Q: A tyrosine on one of the target's strands stands out in a site rich in acidic side chains. The target is an SMI1/KNR4 family (SUKH-1) protein from Flavobacteriaceae, possibly just one domain of it.

Target sequence: MIQFEIENELITQEELEEFEQQLDGLKLPEDYKAHMLKYNGGITIEDYICGDNENIKFMYFLPIKYGSDTMENSLIAREDVLPINDIYIGAVRGGELCMSLGENNGSIYVFYSDGERIDLASSFTEFINGLSLM

The starting design is a 66-residue minibinder: MSEEELALIEARLEALEEFLSEQFERVRAGRGSLSPEELERARRAVGEARGAYLLARAAVYRRRRQ

The two are predicted to dock like this:
């Protein structure tokens, strides 16, 4: 079982809903929301790779509201970079973890600065279950 | 900002984030040389830099699409 560490102040259900309202009618997946209410982002104590890909090292999830680099900032930063229904949710070494919303039901991929993307999971839960110790 | 400058910033941010991750682990294990306050201050500074980097990258992408 993966242990996440809390780095930032936790958010309330109301604060999570406030963030969601900034998504222009898109909804966050319920499994992702449950994680965010419990950890508001989070790092791992040990090093994990994503989807059995030893080249993709998980770093952290972005917090909402409370933090120096937040989900709110990432909404501005995604403009003209990611597809319109996609958001940043965290980081891997050298890249960003992204989630597709809407009809894609929270699928997760890595986005790199050269434009390459690597699909990792069809849901947040699948992404978490795909983390393995380095 | 040029694409080369972005790549250099990204590489340095990656190294700093890994260094901070290691330092937090050491402090939790009681082997850290930095205080929790120093680590928190450093974490905030690096997070702010990453946020700024992502905004700068969006601006570079926007110019390339025009």
């Amino acid at each position: 079982m993966i242990q996440f560490e809390i780095e930032n102040e936790l958010i309330t259900q109301e604060e999570l809903e406030e963030f969601e309202q900034q998504l222009d009618g898109l909804k966050l997946p319920e499994d992702y929301k449950a994680h965010m209410l419990k950890y508001n982002g989070g790092i791992t104590i040990e090093d994990y790779i994503c989807g059995d890909n030893e080249n993709i090292k998980f770093m952290y999830f972005l917090p909402i509201k409370y933090g120096s680099d937040t989900m709110e900032n990432s909404l501005i930063a995604r403009e003209d970079v990611l597809p319109i229904n996609d958001i940043y949710i965290g980081a891997v070494r050298g890249g960003e973890l992204c989630m597709s919303l809407g009809e894609n039901n929270g699928s997760i991929y890595v986005f790199y600065s050269d434009g390459e993307r690597i699909d990792l999971a069809s849901s947040f839960t699948e992404f978490i279950n795909g983390l393995s110790l380095m | 900002m040029s694409e080369e400058e972005l790549a250099l910033i990204e590489a340095r941010l990656e190294a700093l984030e890994e260094f901070l991750s290691e330092q937090f682990e050491r402090v939790r294990a009681g082997r850290g040389s930095l205080s929790p306050e120093e680590l928190e201050r450093a974490r905030r500074a690096v997070g702010e830099a990453r946020g700024a980097y992502l905004l700068a990258r969006a601006a570079v992408y926007r110019r390339r699409r025009q």

How do the two meet?

A: Two binder helices lie across the site. The first reaches the target's Arg93, Gly94 and that tyrosine, Tyr60, while the second runs past its Ser68, Glu96, Ala77 and Asp80. Every structure and every effect on binding here is a computational prediction, not a measurement. Each trial edits the best design so far, called the parent.

Q: Does R43Y, in the binder's second helix, weaken the interaction?

A: Yes, it is predicted to weaken it. Arg43 rests against the target's Glu7, and with tyrosine there the binder has no reliable placement. A flexible, positive side chain probably suits this acidic loop better than a neutral ring.

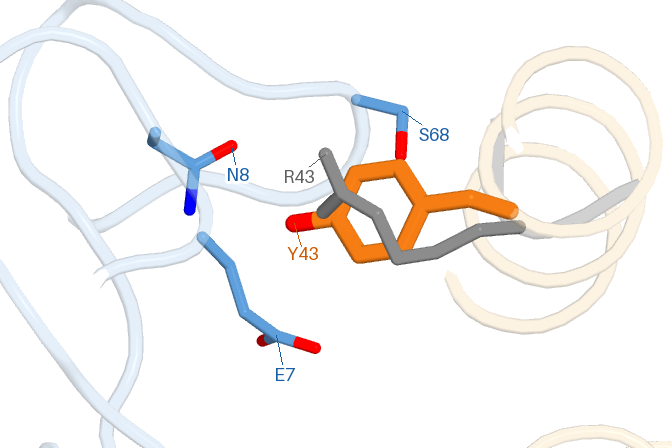
R43Y near the target's Glu7, Asn8 and Ser68, with the old side chain gray, the new one orange and target residues blue. The close-ups each come from a single predicted structure, whose polar contacts are dashed; only those that persist from model to model count as bonds in the text.

Q: Compared with the parent, does E14L in the first helix improve binding?

A: Yes, predicted binding improves, and E14L is carried forward. Glu14 lies against the target's Arg93 and Gly94, whereas leucine only grazes Gly94. The gains come elsewhere: the binder's Glu17 now rests on Met59 and hydrogen bonds to the Gly94 backbone, and its Phe24 meets Ile43. Removing the glutamate may let the helix settle better.

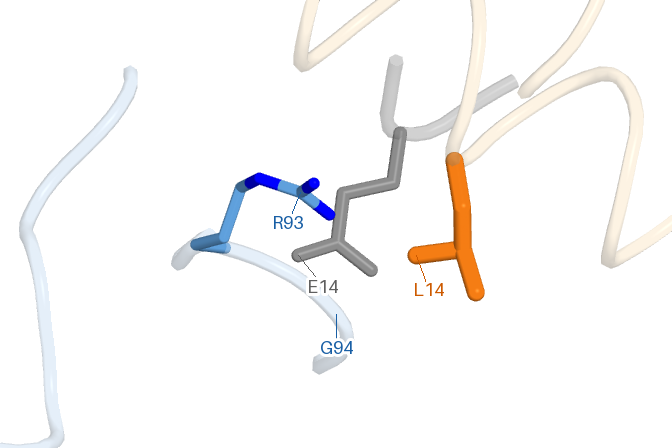
E14L beside the target's Arg93 and Gly94.

Q: Would L55F be a step backward for this binder?

A: No, in the prediction it is more like standing still. Leu55, in the second helix, sits on the target's Ile76 and Ala77. With phenylalanine the binder adopts a different pose, in which the ring just brushes Asp47. The extra bulk brings no advantage, and the parent keeps its leucine.

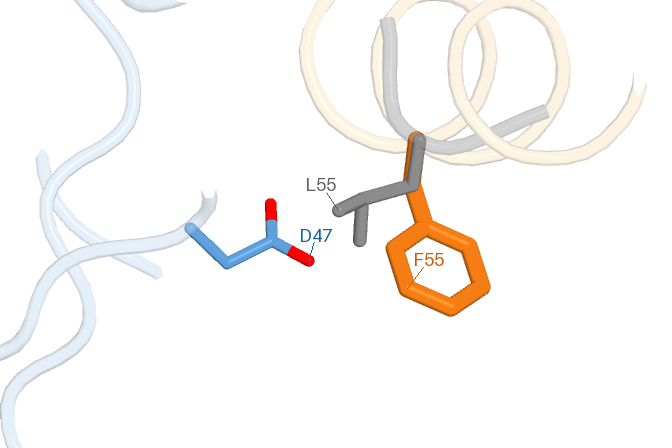
L55F by the target's Asp47, with the old binder superimposed on the new pose.

Q: Does R28E loosen the binder's hold?

A: Yes, the modelled hold is weaker. In the parent, Arg28 of the first helix lies along the target's Ile45, Glu46 and Asp47, hydrogen bonding to the Ile45 backbone and forming a salt bridge with Asp47. The variant has no dependable pose. Glutamate cannot donate that hydrogen bond, and its negative charge is likely repelled by the acidic pair.

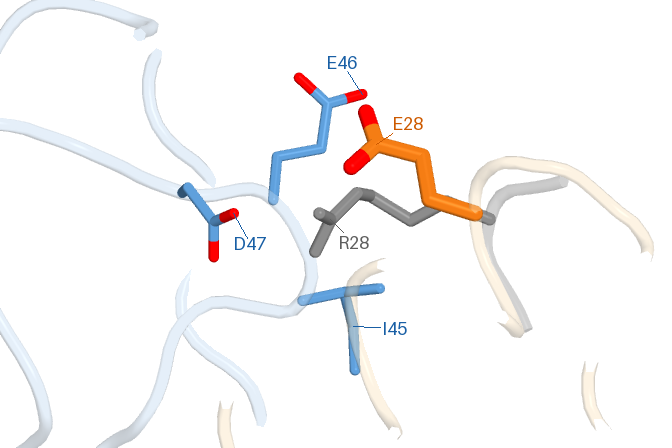
R28E next to the target's Ile45, Glu46 and Asp47.

Q: Does the R50L version bind better than the parent?

A: No, predicted binding declines sharply. Arg50, midway along the second helix, contacts the target's Leu62 and Ala91, pairs with Asp69 and hydrogen bonds to the Gly90 backbone. With leucine, no trustworthy arrangement emerges. Leucine keeps hydrocarbon bulk but lacks arginine's reach and charged tip, which this position seems to need.

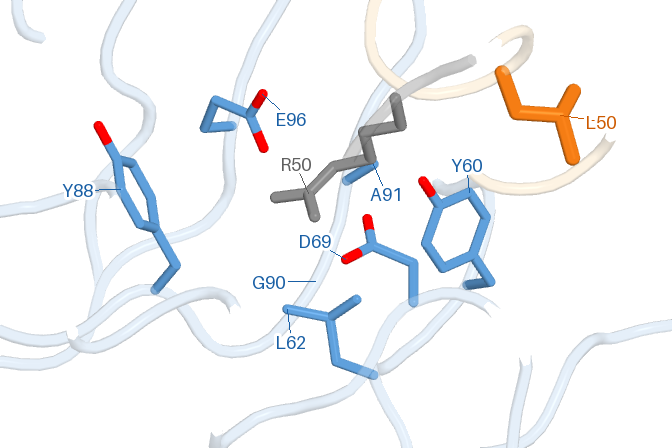
R50L among target residues including Tyr60, Leu62, Asp69, Gly90, Ala91 and Glu96.

Q: Would Y53H set the design back?

A: Yes, computed binding gets much worse. Tyr53, in the second helix, only skims the target's Glu96 and Ser113, yet histidine leaves the binder's position uncertain. Such light contact does not explain the loss. The larger ring may help support neighbouring side chains or the binder's own fold.

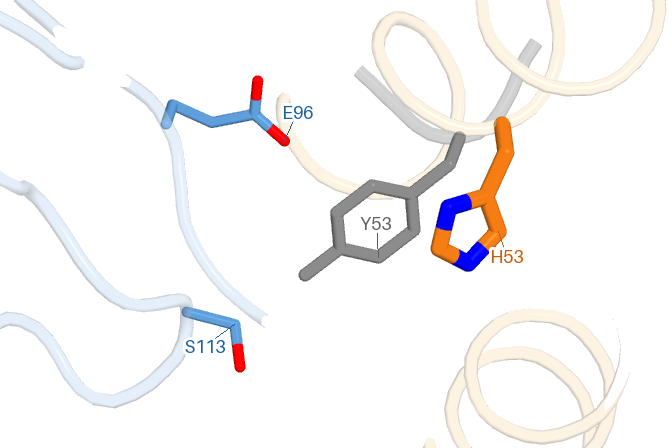
Y53H near the target's Glu96 and Ser113.

Q: Does L54F, one residue along, weaken the interaction?

A: Yes, the predicted interaction is far weaker. Leu54 nestles against the target's Tyr88 and Glu96, and the phenylalanine variant cannot be placed with confidence. Both side chains are hydrophobic, so shape is the likely issue: a broad, flat ring may not fit where leucine does.

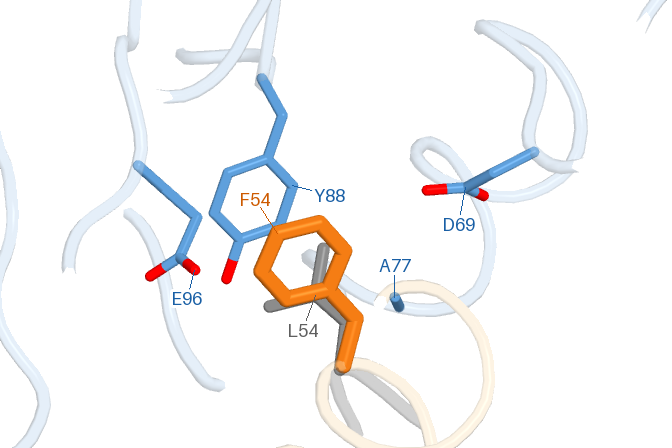
L54F with the target's Asp69, Ala77, Tyr88 and Glu96, the variant superimposed on the parent's pose.

Q: Is binding any better with R65F, at the end of the second helix?

A: No, it is expected to decline. Arg65 forms a salt bridge with the target's Asp80, which phenylalanine cannot do, and the variant's pose is unresolved. Charge pairing appears to matter even this close to the binder's terminus.

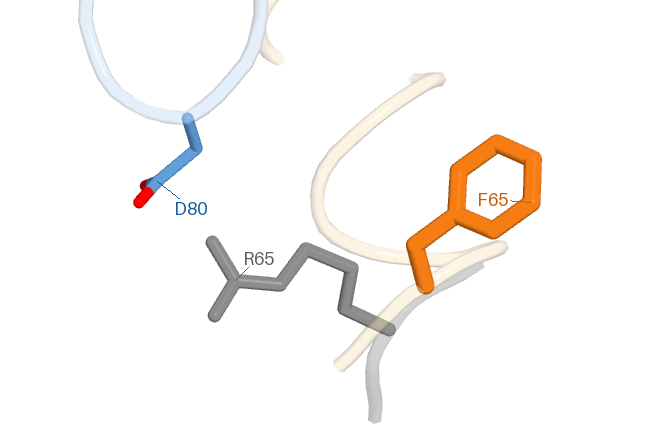
R65F beside the target's Asp80.

Q: Would L54M be a step backward?

A: Yes, a large one in the prediction. Leucine's fit against the target's Tyr88 and Glu96 again gives way to an uncertain pose. Methionine is close to leucine in size, but longer and unbranched. Together with the phenylalanine result, this suggests that the spot wants leucine's compact, branched shape.

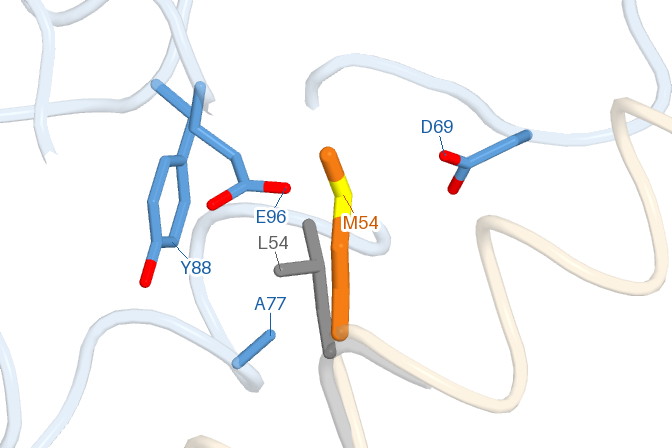
L54M with the target's Asp69, Ala77, Tyr88 and Glu96, the variant superimposed on the parent's pose.

Q: Does E10S, early in the first helix, weaken the interaction?

A: Yes, the computed interaction weakens. Glu10 hydrogen bonds to the target's Ser113, while the replacement serine hardly reaches it. Farther along, the binder's Phe24 loses contact with the target's Ile45. Serine is probably too short to tether this end of the helix.

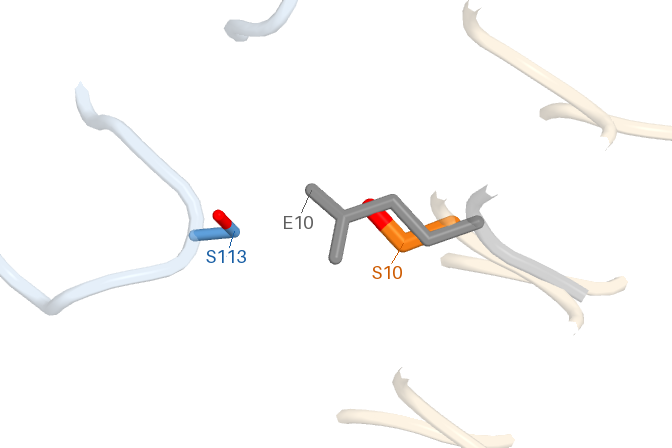
E10S near the target's Ser113.

Q: Against the parent, does R44Q improve binding?

A: Yes, predicted binding improves greatly, and R44Q joins E14L in the parent. Arginine and glutamine make the same backbone hydrogen bond from the second helix to the target's Ser68. Elsewhere, the binder's Arg57 gains a hydrogen bond to the backbone of the target's Ser113. These contacts hardly account for so large a change, though they suggest that the charge at position 44 is not needed.

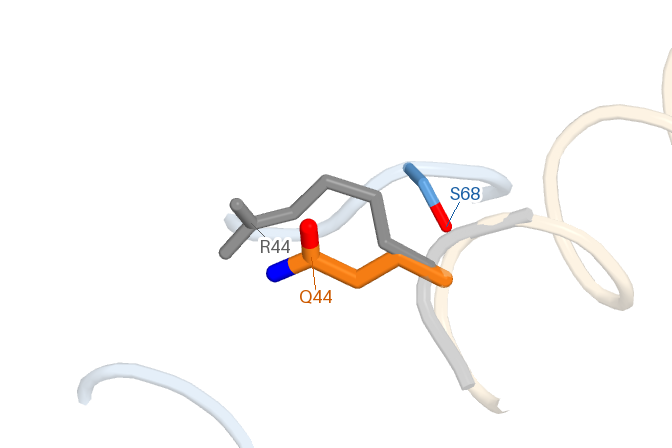
R44Q beside the target's Ser68.

Q: Would G51M be a setback?

A: No, it is a predicted step forward, and the parent takes it on. Gly51, in the second helix, offers only a backbone hydrogen bond to the target's Asp69. Methionine lays a side chain against Asp69 and Asn73. The binder's Arg43 also gains a salt bridge with Asp69, although Gln44 loses its bond to Ser68. Methionine plausibly fills vacant space, and it generally favors a helix more than glycine does.

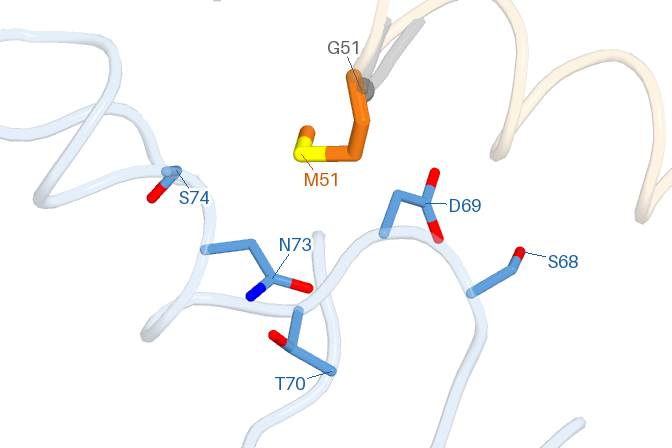
G51M with the target's Ser68, Asp69, Thr70, Asn73 and Ser74.

Q: Does E18R, in the first helix, weaken the interaction?

A: Yes, it weakens in the prediction. Glu18 is only just in touch with the target's Arg93, and arginine finds no lasting partner. The pose shifts: the binder's Phe24, Glu25 and Arg28 pick up the target's Glu7, Ile45 and Glu5, respectively. Meanwhile its Glu10, Glu17 and Ser21 lose their hydrogen bonds to Ser113, Gly94 and Arg93. Repulsion between the new arginine and Arg93 could drive the move.

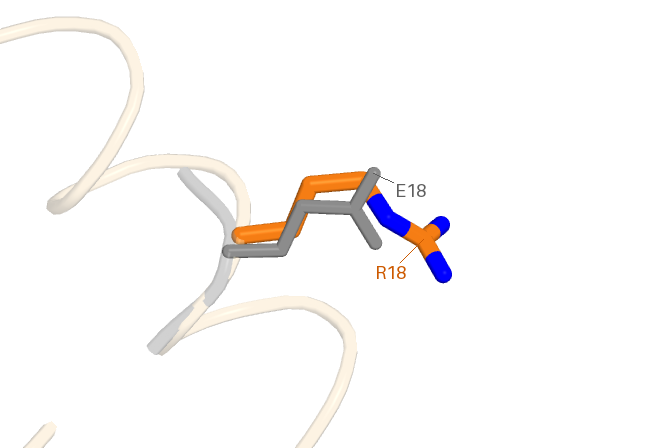
E18R, with the old binder superimposed on the new pose and no target residue close enough to draw.

Q: Does the L14A version improve on the parent?

A: No, modelled binding is on a par, and leucine stays. Leu14 grazes the target's Gly94, while alanine makes no consistent contact. Since so small a residue does about as well, the earlier gain from E14L probably owes more to removing glutamate than to leucine's packing.

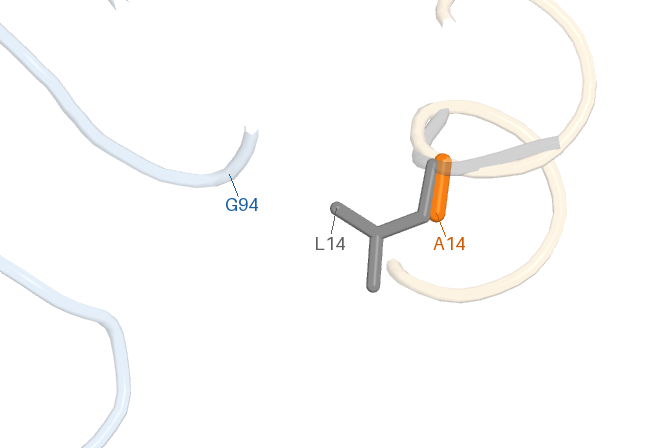
L14A near the target's Gly94.

Q: Would E18L be a step backward?

A: No, predicted binding more or less stands still, so the parent retains Glu18. Leucine rests against the target's Arg93 more fully than glutamate does, without any clear benefit. Position 18 seems to accept a negative or neutral residue, consistent with positive charge being the trouble in E18R.

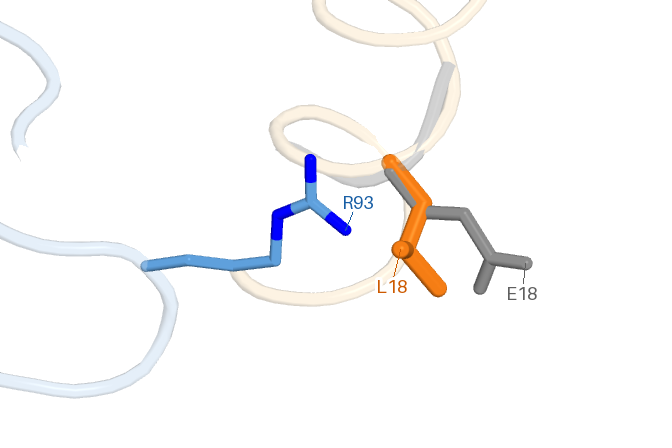
E18L beside the target's Arg93.

Q: Does Y53Q weaken the interaction?

A: Yes, it is expected to. Glutamine trades tyrosine's faint contact with the target's Glu96 and Ser113 for a hydrogen bond to Tyr60, and the pose shifts. The binder's Arg50 gains salt bridges with Glu7 and Asp69, but its Glu10 loses the bond to Ser113, and Glu17 lets go of Met59 and Gly94. As with histidine, a smaller polar residue seems unable to replace tyrosine's support, even when it makes a new bond.

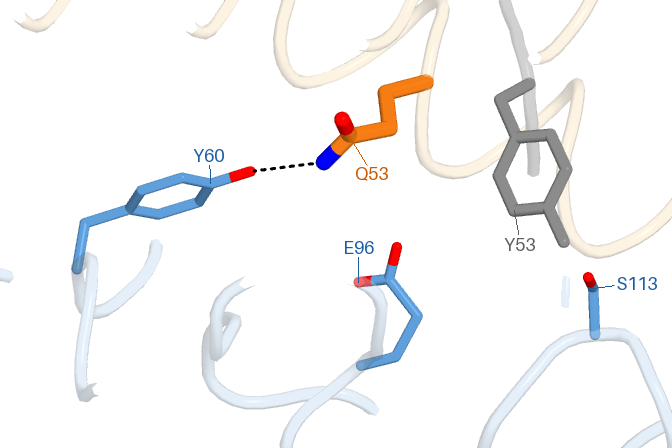
Y53Q with the target's Tyr60, Glu96 and Ser113.

Q: Compared with the parent, does Y61E bind better?

A: No, computed binding is about level, and the edit is not kept. Tyr61, late in the second helix, lies on the target's Asp80 and Val81, while glutamate keeps only the Val81 contact. The ring appears dispensable, and a negative charge is tolerated here despite the nearby aspartate.

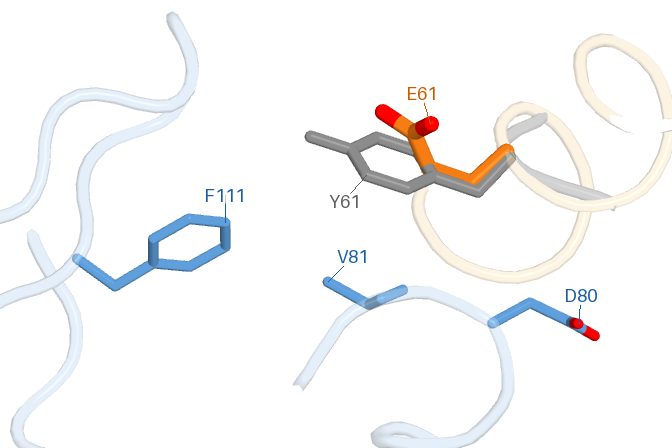
Y61E near the target's Asp80, Val81 and Phe111.

Q: Which design comes out best overall?

A: The one carrying E14L+R44Q+G51M. Its predicted binding is far better than the starting design's, and its interface is modelled with confidence.

Its sequence is: MSEEELALIEARLLALEEFLSEQFERVRAGRGSLSPEELERARQAVGEARMAYLLARAAVYRRRRQ

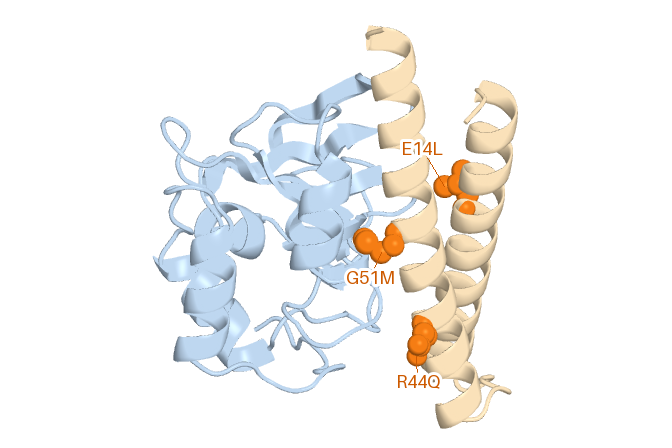
The whole final complex, with the target pale blue, the binder pale orange and the side chains that differ from the start as orange spheres.

Q: What does this target want from a binder?

A: The predictions favor arginines that meet its acidic residues. In the best design, the binder's Arg28 pairs with Asp47, Arg43 with Glu7 and Asp69, and Arg50 with Glu96, while Arg65 lies against Asp80. Arg50 also rests on and hydrogen bonds to the target's Tyr60. The binder's Arg57 bonds to the backbone of Tyr112 and Ser113, and its Arg62 pairs with Asp80, though neither is tested by an edit.

They also favor fitted packing along the second helix: Leu54 against the target's Tyr88 and Glu96, Met51 against Asp69 and Asn73, and tyrosine at 53 despite its light contact. Glutamine is preferred to arginine at 44. On the first helix, Glu10 supplies the reach to the target's Ser113, and leucine or alanine suits 14. Position 61 is forgiving, and 18 accepts glutamate or leucine.

The changes the predictions argue against are replacing the arginines at 28, 43, 50 or 65 with acidic or hydrophobic residues, reshaping Leu54, shrinking Tyr53 or Glu10, and placing a positive charge at 18, near the target's Arg93.